Antibody Fv design against a Providencia filamentous hemagglutinin N-terminal domain-containing protein

Target sequence: MILNEINSNSATTLNGMIEVAGGKAQVIVANASGITCNNCGFINTNRTTLTTGKVELANEGSIANYNVQQGKIAINGRLDTNSPTDLIARSVAINGI

Starting Fv, with its heavy chain (HC) and light chain (LC) each numbered sequentially: VH: EVQLVQSGAEVKKPGESLRISCKGSGYTFTASRIEWVRQMPGKGLEWMGDILLLNSNTNYSPSFQGHVTISADKSISTAYLQWSSLKASDTAMYYCARENVTTGEDLAYWGQGTLVTVSS VL: DIVMTQTPLSLPVTPGEPASISCKSSQSLLNKGLKIKDLTWYLQKPGQSPQLLIYWASKRASGVPDRFSGSGSGTDFTLKISRVEAEDVGVYYCQNTGGTTYTFGQGTKLEIK

A model of the two together, with the target as the first chain:
């Protein structure tokens, strides 16, 4: 599991392809300030999660919950992935801004 | 066709419990939220809170925190608004609404409303 | 909580004339991450559920006539109707649609005089 949890006042902007080096992994991008995908994608993932929720871990280290209080996700153009993909936010705009 | 259908009108007495429902139909993404809005007779709209159907994550207005419970059963695309003990001041119209996750329009779809009357 | 203040609360208008409704928020509604403004306008016609008019401060929802327009920045927002028609009668609401709480303004009742 690769967890990229951002604690800033700036949204995350994903441009282009993001590839997991080595074996396939779950990738989680978490930013409560928002996430924009501008023709983005993921390579060599077994699950992709984009969330504005706070990631809550169980005692054994698995994901227990995504606590969503704020934030929006926009997909501008394509989101290319060959794995199950979660968009978990207070609101979502699949046709972009 | 996306539609939100609410349960029928209710006439209750103070102290009784109540659960009203909002059922979505059509093609929907479970990542969207259902919102509850109160309108007291002759008054404006008040945001009560919302729920993400995917994981039942809730957000409440401070004015309604602890006074109502918002829940969902995503297997039947249904959100609920519930009181454990109604007050006469709960007499109002209650709307559910949801965003359009394709366009990002906030509260693009509204239910028909559920009138709740609480009187002795 | 973000307080939303509408003015005027009552707006009598002659048919064919313009109308303007102000909405002020207690905090900025600029969504810096998405570069949108988290301000939404609704109309509730008599006896009906609310209907969406404008989202992201200035974008008309599907099916909304182009005589409706929204503008504003930061904390100050305006809904304009270029030529009021009889079907425009009702109560107009602004709403903060960002942050954690989604507060409505008090409403502006538009009436034909």

All structures and binding effects described here were computed, not measured.

1. HC Leu54Ile together with LC Asp38Arg gave a much poorer predicted binder than the starting design. HC Leu54, in CDR-H2, had rested against target Ile88, and LC Asp38, in CDR-L1, had formed a salt bridge with target Lys72. The variant could not be placed reliably on the target. Putting a positive charge where an acid had met a lysine was the likelier cause, although the change in branching at HC 54 was not tested separately.

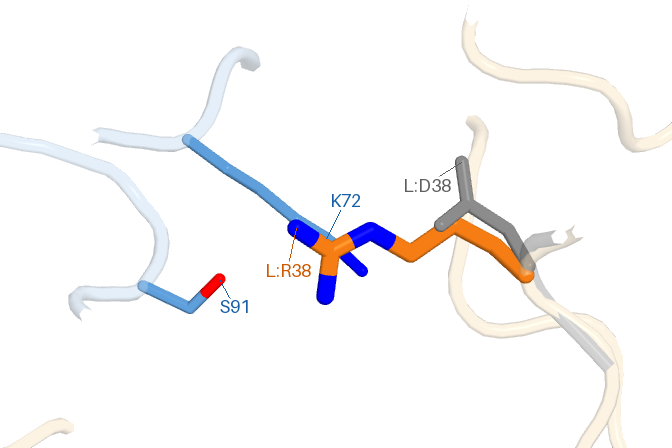
LC Asp38Arg is overlaid on the earlier pose near target Lys72 and Ser91, with the old side chain gray, the new one orange and target residues blue. Throughout, dashed lines are the polar contacts of just the one model drawn; the text goes by what most predictions agree on, which may be fewer bonds.

2. With LC Trp56Gln and LC Gly99Lys, the modelled interaction got far weaker. The tryptophan in CDR-L2 had covered target Ala93 and Ile97, while the glycine in CDR-L3 had hydrogen-bonded through its backbone to target Arg90. No dependable complex emerged. Glutamine offers less nonpolar surface, and lysine adds bulk and positive charge near an arginine, so either could have been responsible.

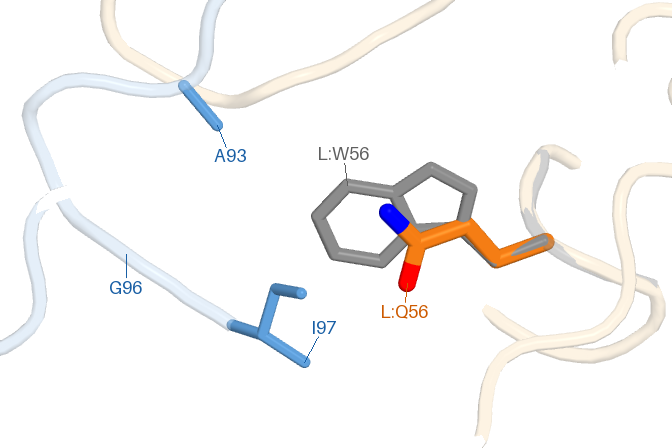
LC Trp56Gln is superimposed on the earlier pose beside target Ala93, Gly96 and Ile97.

3. Pairing HC Gly104Ile with LC Thr100Leu also produced a much poorer predicted binder. HC Gly104, in CDR-H3, had only grazed target Val92 and Ala93. LC Thr100, in CDR-L3, had leaned on target Gln69 and made a backbone hydrogen bond to target Arg90. The variant's binding mode was uncertain. Isoleucine may have restricted a loop that relied on glycine's flexibility, or leucine may have suited its polar neighbours badly.

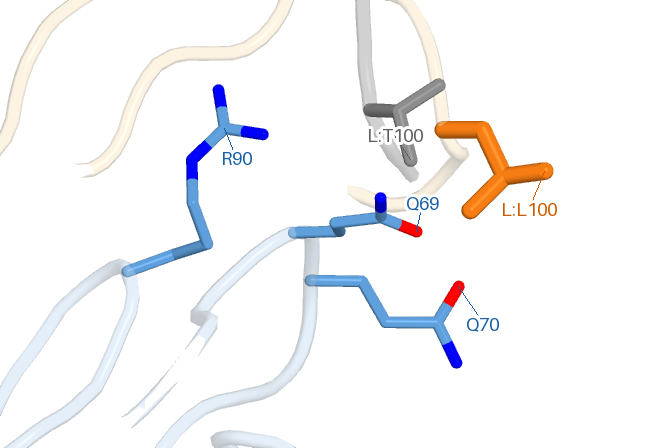
LC Thr100Leu is shown with target Gln69, Gln70 and Arg90.

4. LC Tyr102Arg alone weakened the modelled interaction sharply. This CDR-L3 tyrosine had lain against target Arg90, and without it the model found no convincing arrangement. An aromatic ring is a good partner for an arginine side chain, so the mutation probably traded a favorable contact for repulsion between like charges.

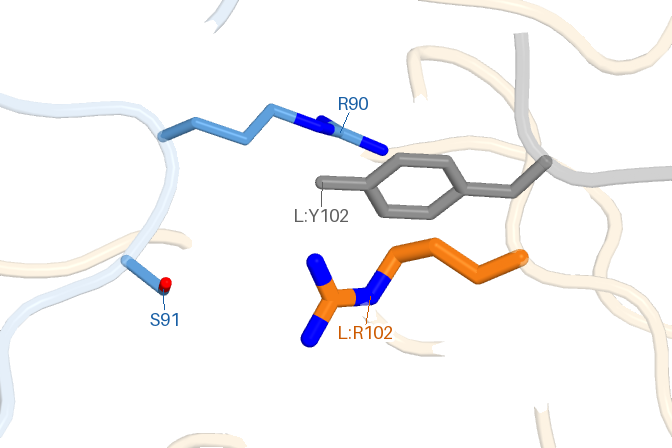
LC Tyr102Arg appears next to target Arg90 and Ser91.

5. LC Thr100Ala was a far poorer predicted binder, and its position on the target was unresolved. Alanine could in principle keep the backbone bond to target Arg90, but has little side chain to offer target Gln69. That modest contact did not fully explain so large a loss; threonine may also have helped shape the loop.

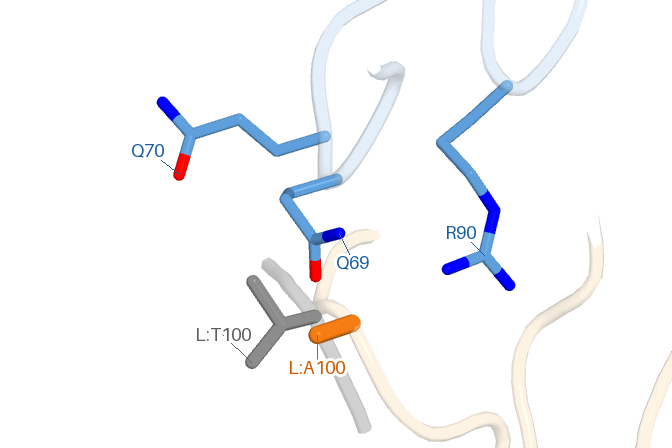
LC Thr100Ala is drawn with target Gln69, Gln70 and Arg90.

6. The modelled interaction became much weaker with HC Asn100His and HC Gly104Thr. Both original CDR-H3 residues had only brushed the target, the asparagine at Val92 and the glycine at Val92 and Ala93. Even so, the variant had no reliable placement. The larger side chains may have disturbed the loop, whose HC Val101 and HC Thr102 bonded backbone to backbone with the target, but neither mutation could be singled out.

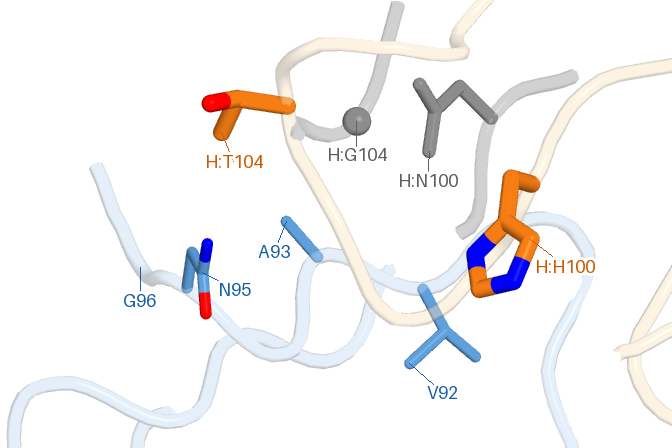
HC Gly104Thr and HC Asn100His are overlaid on the earlier pose near target Val92, Ala93, Asn95 and Gly96.

7. HC Thr103Phe made a much poorer predicted binder. The threonine, also in CDR-H3, had been in marginal contact with target Ala93 and Gly96, and the variant yielded no trustworthy complex. Those contacts said little about the cause, though a phenyl ring may have been too large for this part of the loop.

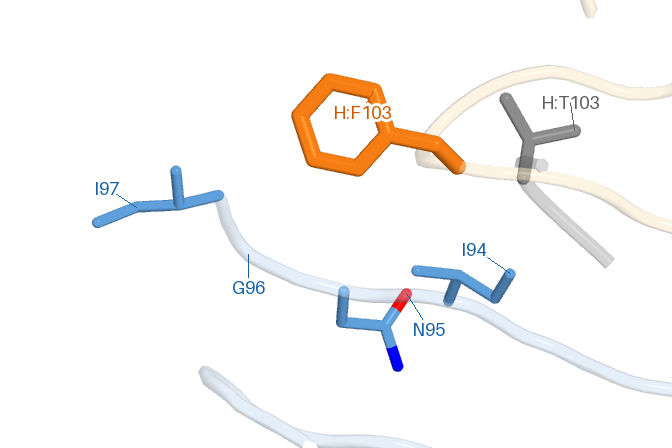
HC Thr103Phe is shown alongside target Ile94, Asn95, Gly96 and Ile97.

8. Combining LC Gly99Phe with LC Tyr102Lys left the modelled interaction far weaker. Both positions had engaged target Arg90, the glycine through its backbone and the tyrosine through its ring, and the new complex could not be modelled with confidence. Lysine plausibly repeated the charge problem of step 4, while phenylalanine may have crowded the loop. The starting design remained the best design so far.

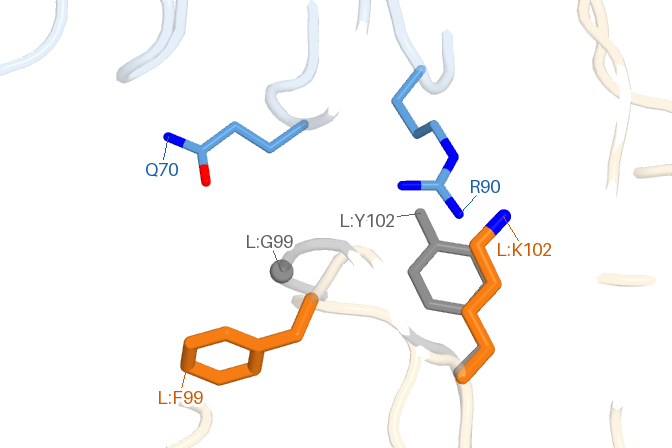
LC Gly99Phe and LC Tyr102Lys are laid onto the earlier pose beside target Gln70 and Arg90.

9. HC Arg33Phe gave a much better predicted binder. The CDR-H1 arginine had touched target Arg90 and hydrogen-bonded to its backbone, but had also held a like charge close to it. Phenylalanine gave up that bond, stayed against target Arg90 and extended the contact to target Val68 and Ala89. Elsewhere, HC Val101 gained contact with target Val92, and HC Asn57 lost its hydrogen bond to target Asn67. Relief of repulsion and broader nonpolar contact apparently outweighed the lost bonds. This became the best design so far.

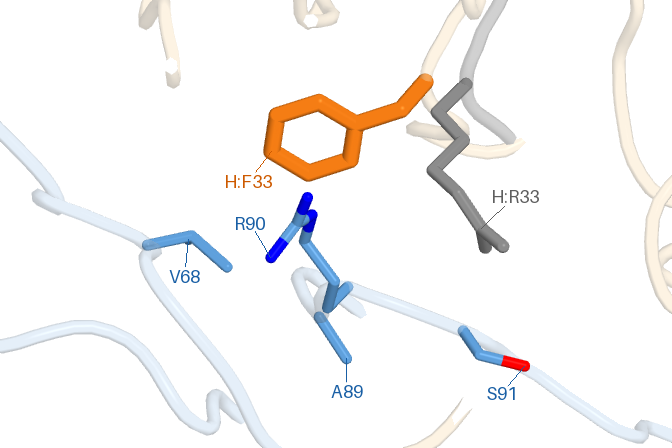
HC Arg33Phe is shown among target Val68, Ala89, Arg90 and Ser91.

10. Adding HC Asn59Glu and LC Tyr102Asp to that design made the modelled interaction much weaker. HC Asn59, in CDR-H2, had hydrogen-bonded to the backbone of target Val68, and both original residues had rested on target Arg90. Acids might seem natural partners for that arginine, yet no credible binding mode resulted. It already had a salt bridge with HC Asp50, so further negative charge may have offered little in return for the contacts given up.

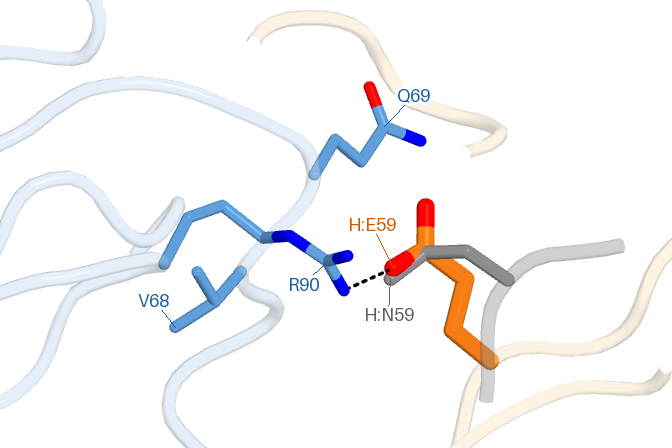
HC Asn59Glu is drawn near target Val68, Gln69 and Arg90.

11. HC Thr102Tyr with LC Lys37Asn was a better predicted binder than the design from step 9. The tyrosine kept the backbone-to-backbone bonds to target Ile94 and Asn95, while side-chain contact shifted from target Asn95 to the nonpolar Ile94, a suitable surface for a ring. LC 37, in CDR-L1, had no persistent target contact before or after, but neighbouring LC Asp38 now nestled against target Lys72 as well as pairing with its charge. The ring, the removal of a positive charge, or both could have helped. Both mutations were carried forward in the new best design so far.

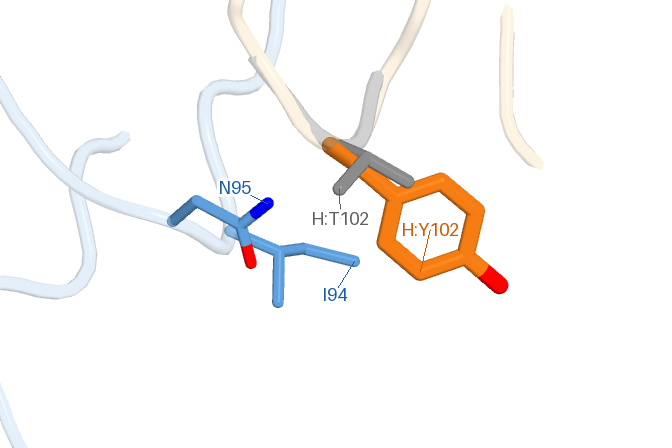
HC Thr102Tyr is shown with target Ile94 and Asn95.

12. With HC Phe33Gln, the modelled interaction got weaker. Glutamine still touched target Arg90 but lost the ring's contacts with target Val68 and Ala89, and the backbone bond from LC Gly99 to target Arg90 disappeared. Since glutamine is neutral, the result suggested that phenylalanine contributed more than the absence of a positive charge.

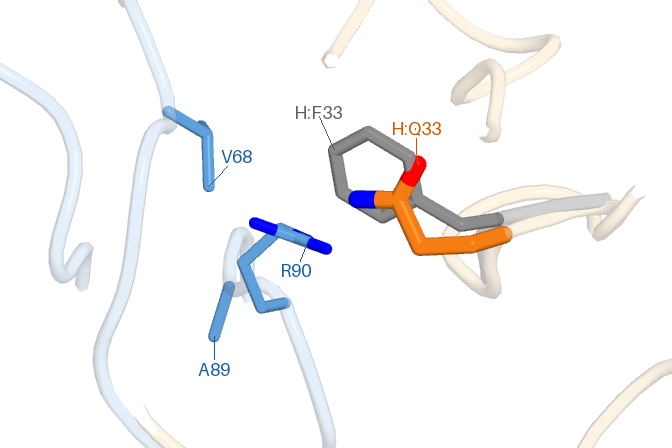
HC Phe33Gln appears beside target Val68, Ala89 and Arg90.

13. HC Phe33Leu was a much poorer predicted binder than the best design so far. Leucine likewise retained only the contact with target Arg90. HC Asn57 regained its bond to target Asn67 and LC Thr100 bonded to the backbone of target Gln69, but HC Asn59 no longer rested on target Arg90, nor LC Asp38 on target Lys72, although that salt bridge survived. Nonpolar character alone seemed insufficient without the reach and flat face of a ring. The contacts did not clearly explain why leucine fared worse than glutamine.

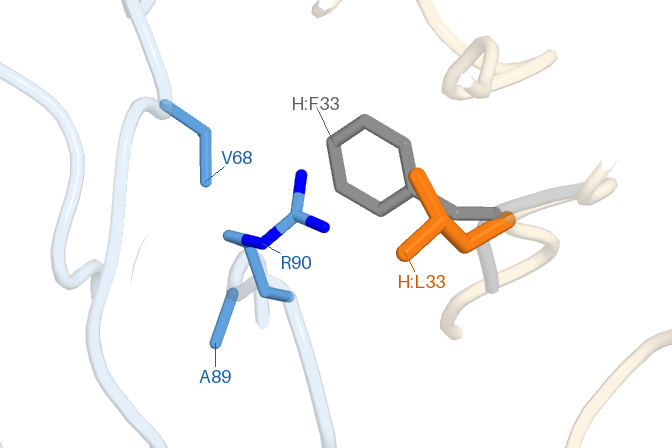
HC Phe33Leu is drawn with target Val68, Ala89 and Arg90.

14. HC Phe33Arg plus LC Asp38Asn greatly weakened the modelled interaction. The first replaced the ring that had met target Val68, Ala89 and Arg90 with the original positive residue, and the second removed the charge that had paired with target Lys72. The variant could not be positioned reliably. Step 9 had already shown a cost for arginine at HC 33, so the share due to the lost acid remained unknown.

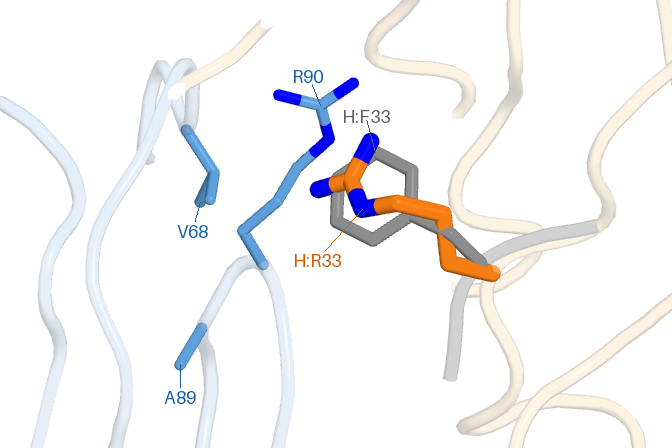
HC Phe33Arg is superimposed on the earlier pose near target Val68, Ala89 and Arg90.

15. On its own, HC Asn59Glu gave a far poorer predicted binder. The hydrogen bond to the backbone of target Val68 and the contact with target Arg90 were both lost, and glutamate merely skimmed target Gln69, forming no salt bridge. Asparagine's amide can donate a hydrogen bond to a backbone carbonyl, whereas a carboxylate cannot, which may explain the loss. This mutation could also have accounted for the result of step 10.

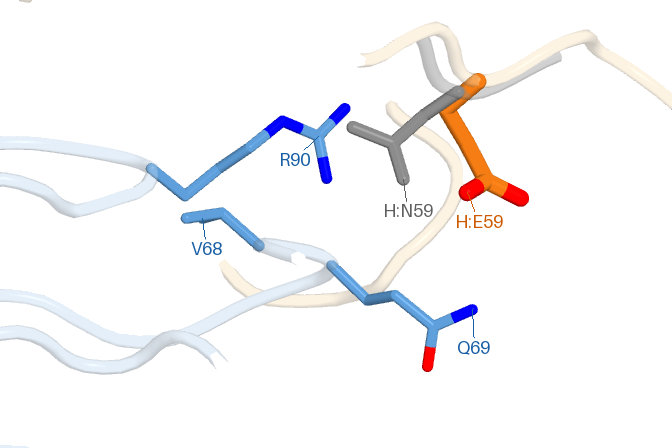
HC Asn59Glu is shown with target Val68, Gln69 and Arg90.

The best design overall came from step 11 and carried HC Arg33Phe, HC Thr102Tyr and LC Lys37Asn. It was a much better predicted binder than the starting design, with a confidently modelled interface.

Final Fv: VH: EVQLVQSGAEVKKPGESLRISCKGSGYTFTASFIEWVRQMPGKGLEWMGDILLLNSNTNYSPSFQGHVTISADKSISTAYLQWSSLKASDTAMYYCARENVYTGEDLAYWGQGTLVTVSS VL: DIVMTQTPLSLPVTPGEPASISCKSSQSLLNKGLKINDLTWYLQKPGQSPQLLIYWASKRASGVPDRFSGSGSGTDFTLKISRVEAEDVGVYYCQNTGGTTYTFGQGTKLEIK

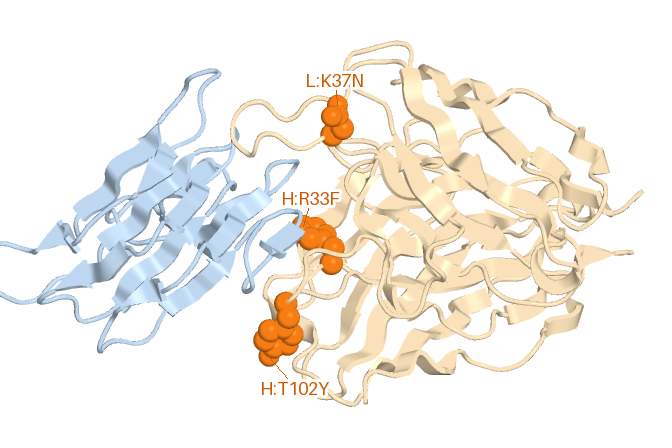
The whole final complex is shown with the target pale blue, the binder pale orange and side chains that differ from the start as orange spheres.

The predictions favored surrounding target Arg90 with an aromatic ring at HC 33 that also reached target Val68 and Ala89, a tyrosine at LC 102, an acid at HC 50 and a neutral amide at HC 59. LC Gly99 and LC Thr100 added backbone bonds to that arginine. Target Lys72 was paired with the acids LC Asp38 and HC Asp106, while nonpolar HC Leu54 covered target Ile88 and LC Leu34, Ile36 and Trp56 covered target Ile97. CDR-H3 bonded to the backbone of target Ile94 and Asn95, with tyrosine at HC 102 favored in combination with asparagine at LC 37. Several of these contacts were never tested individually. The predictions argued against positive charge beside target Arg90, glutamate at HC 59, glutamine or leucine at HC 33, alanine at LC 100 and a bulky ring at HC 103. More tentatively, since the evidence came from paired mutations, they favored keeping the acid at LC 38 and the glycines at HC 104 and LC 99.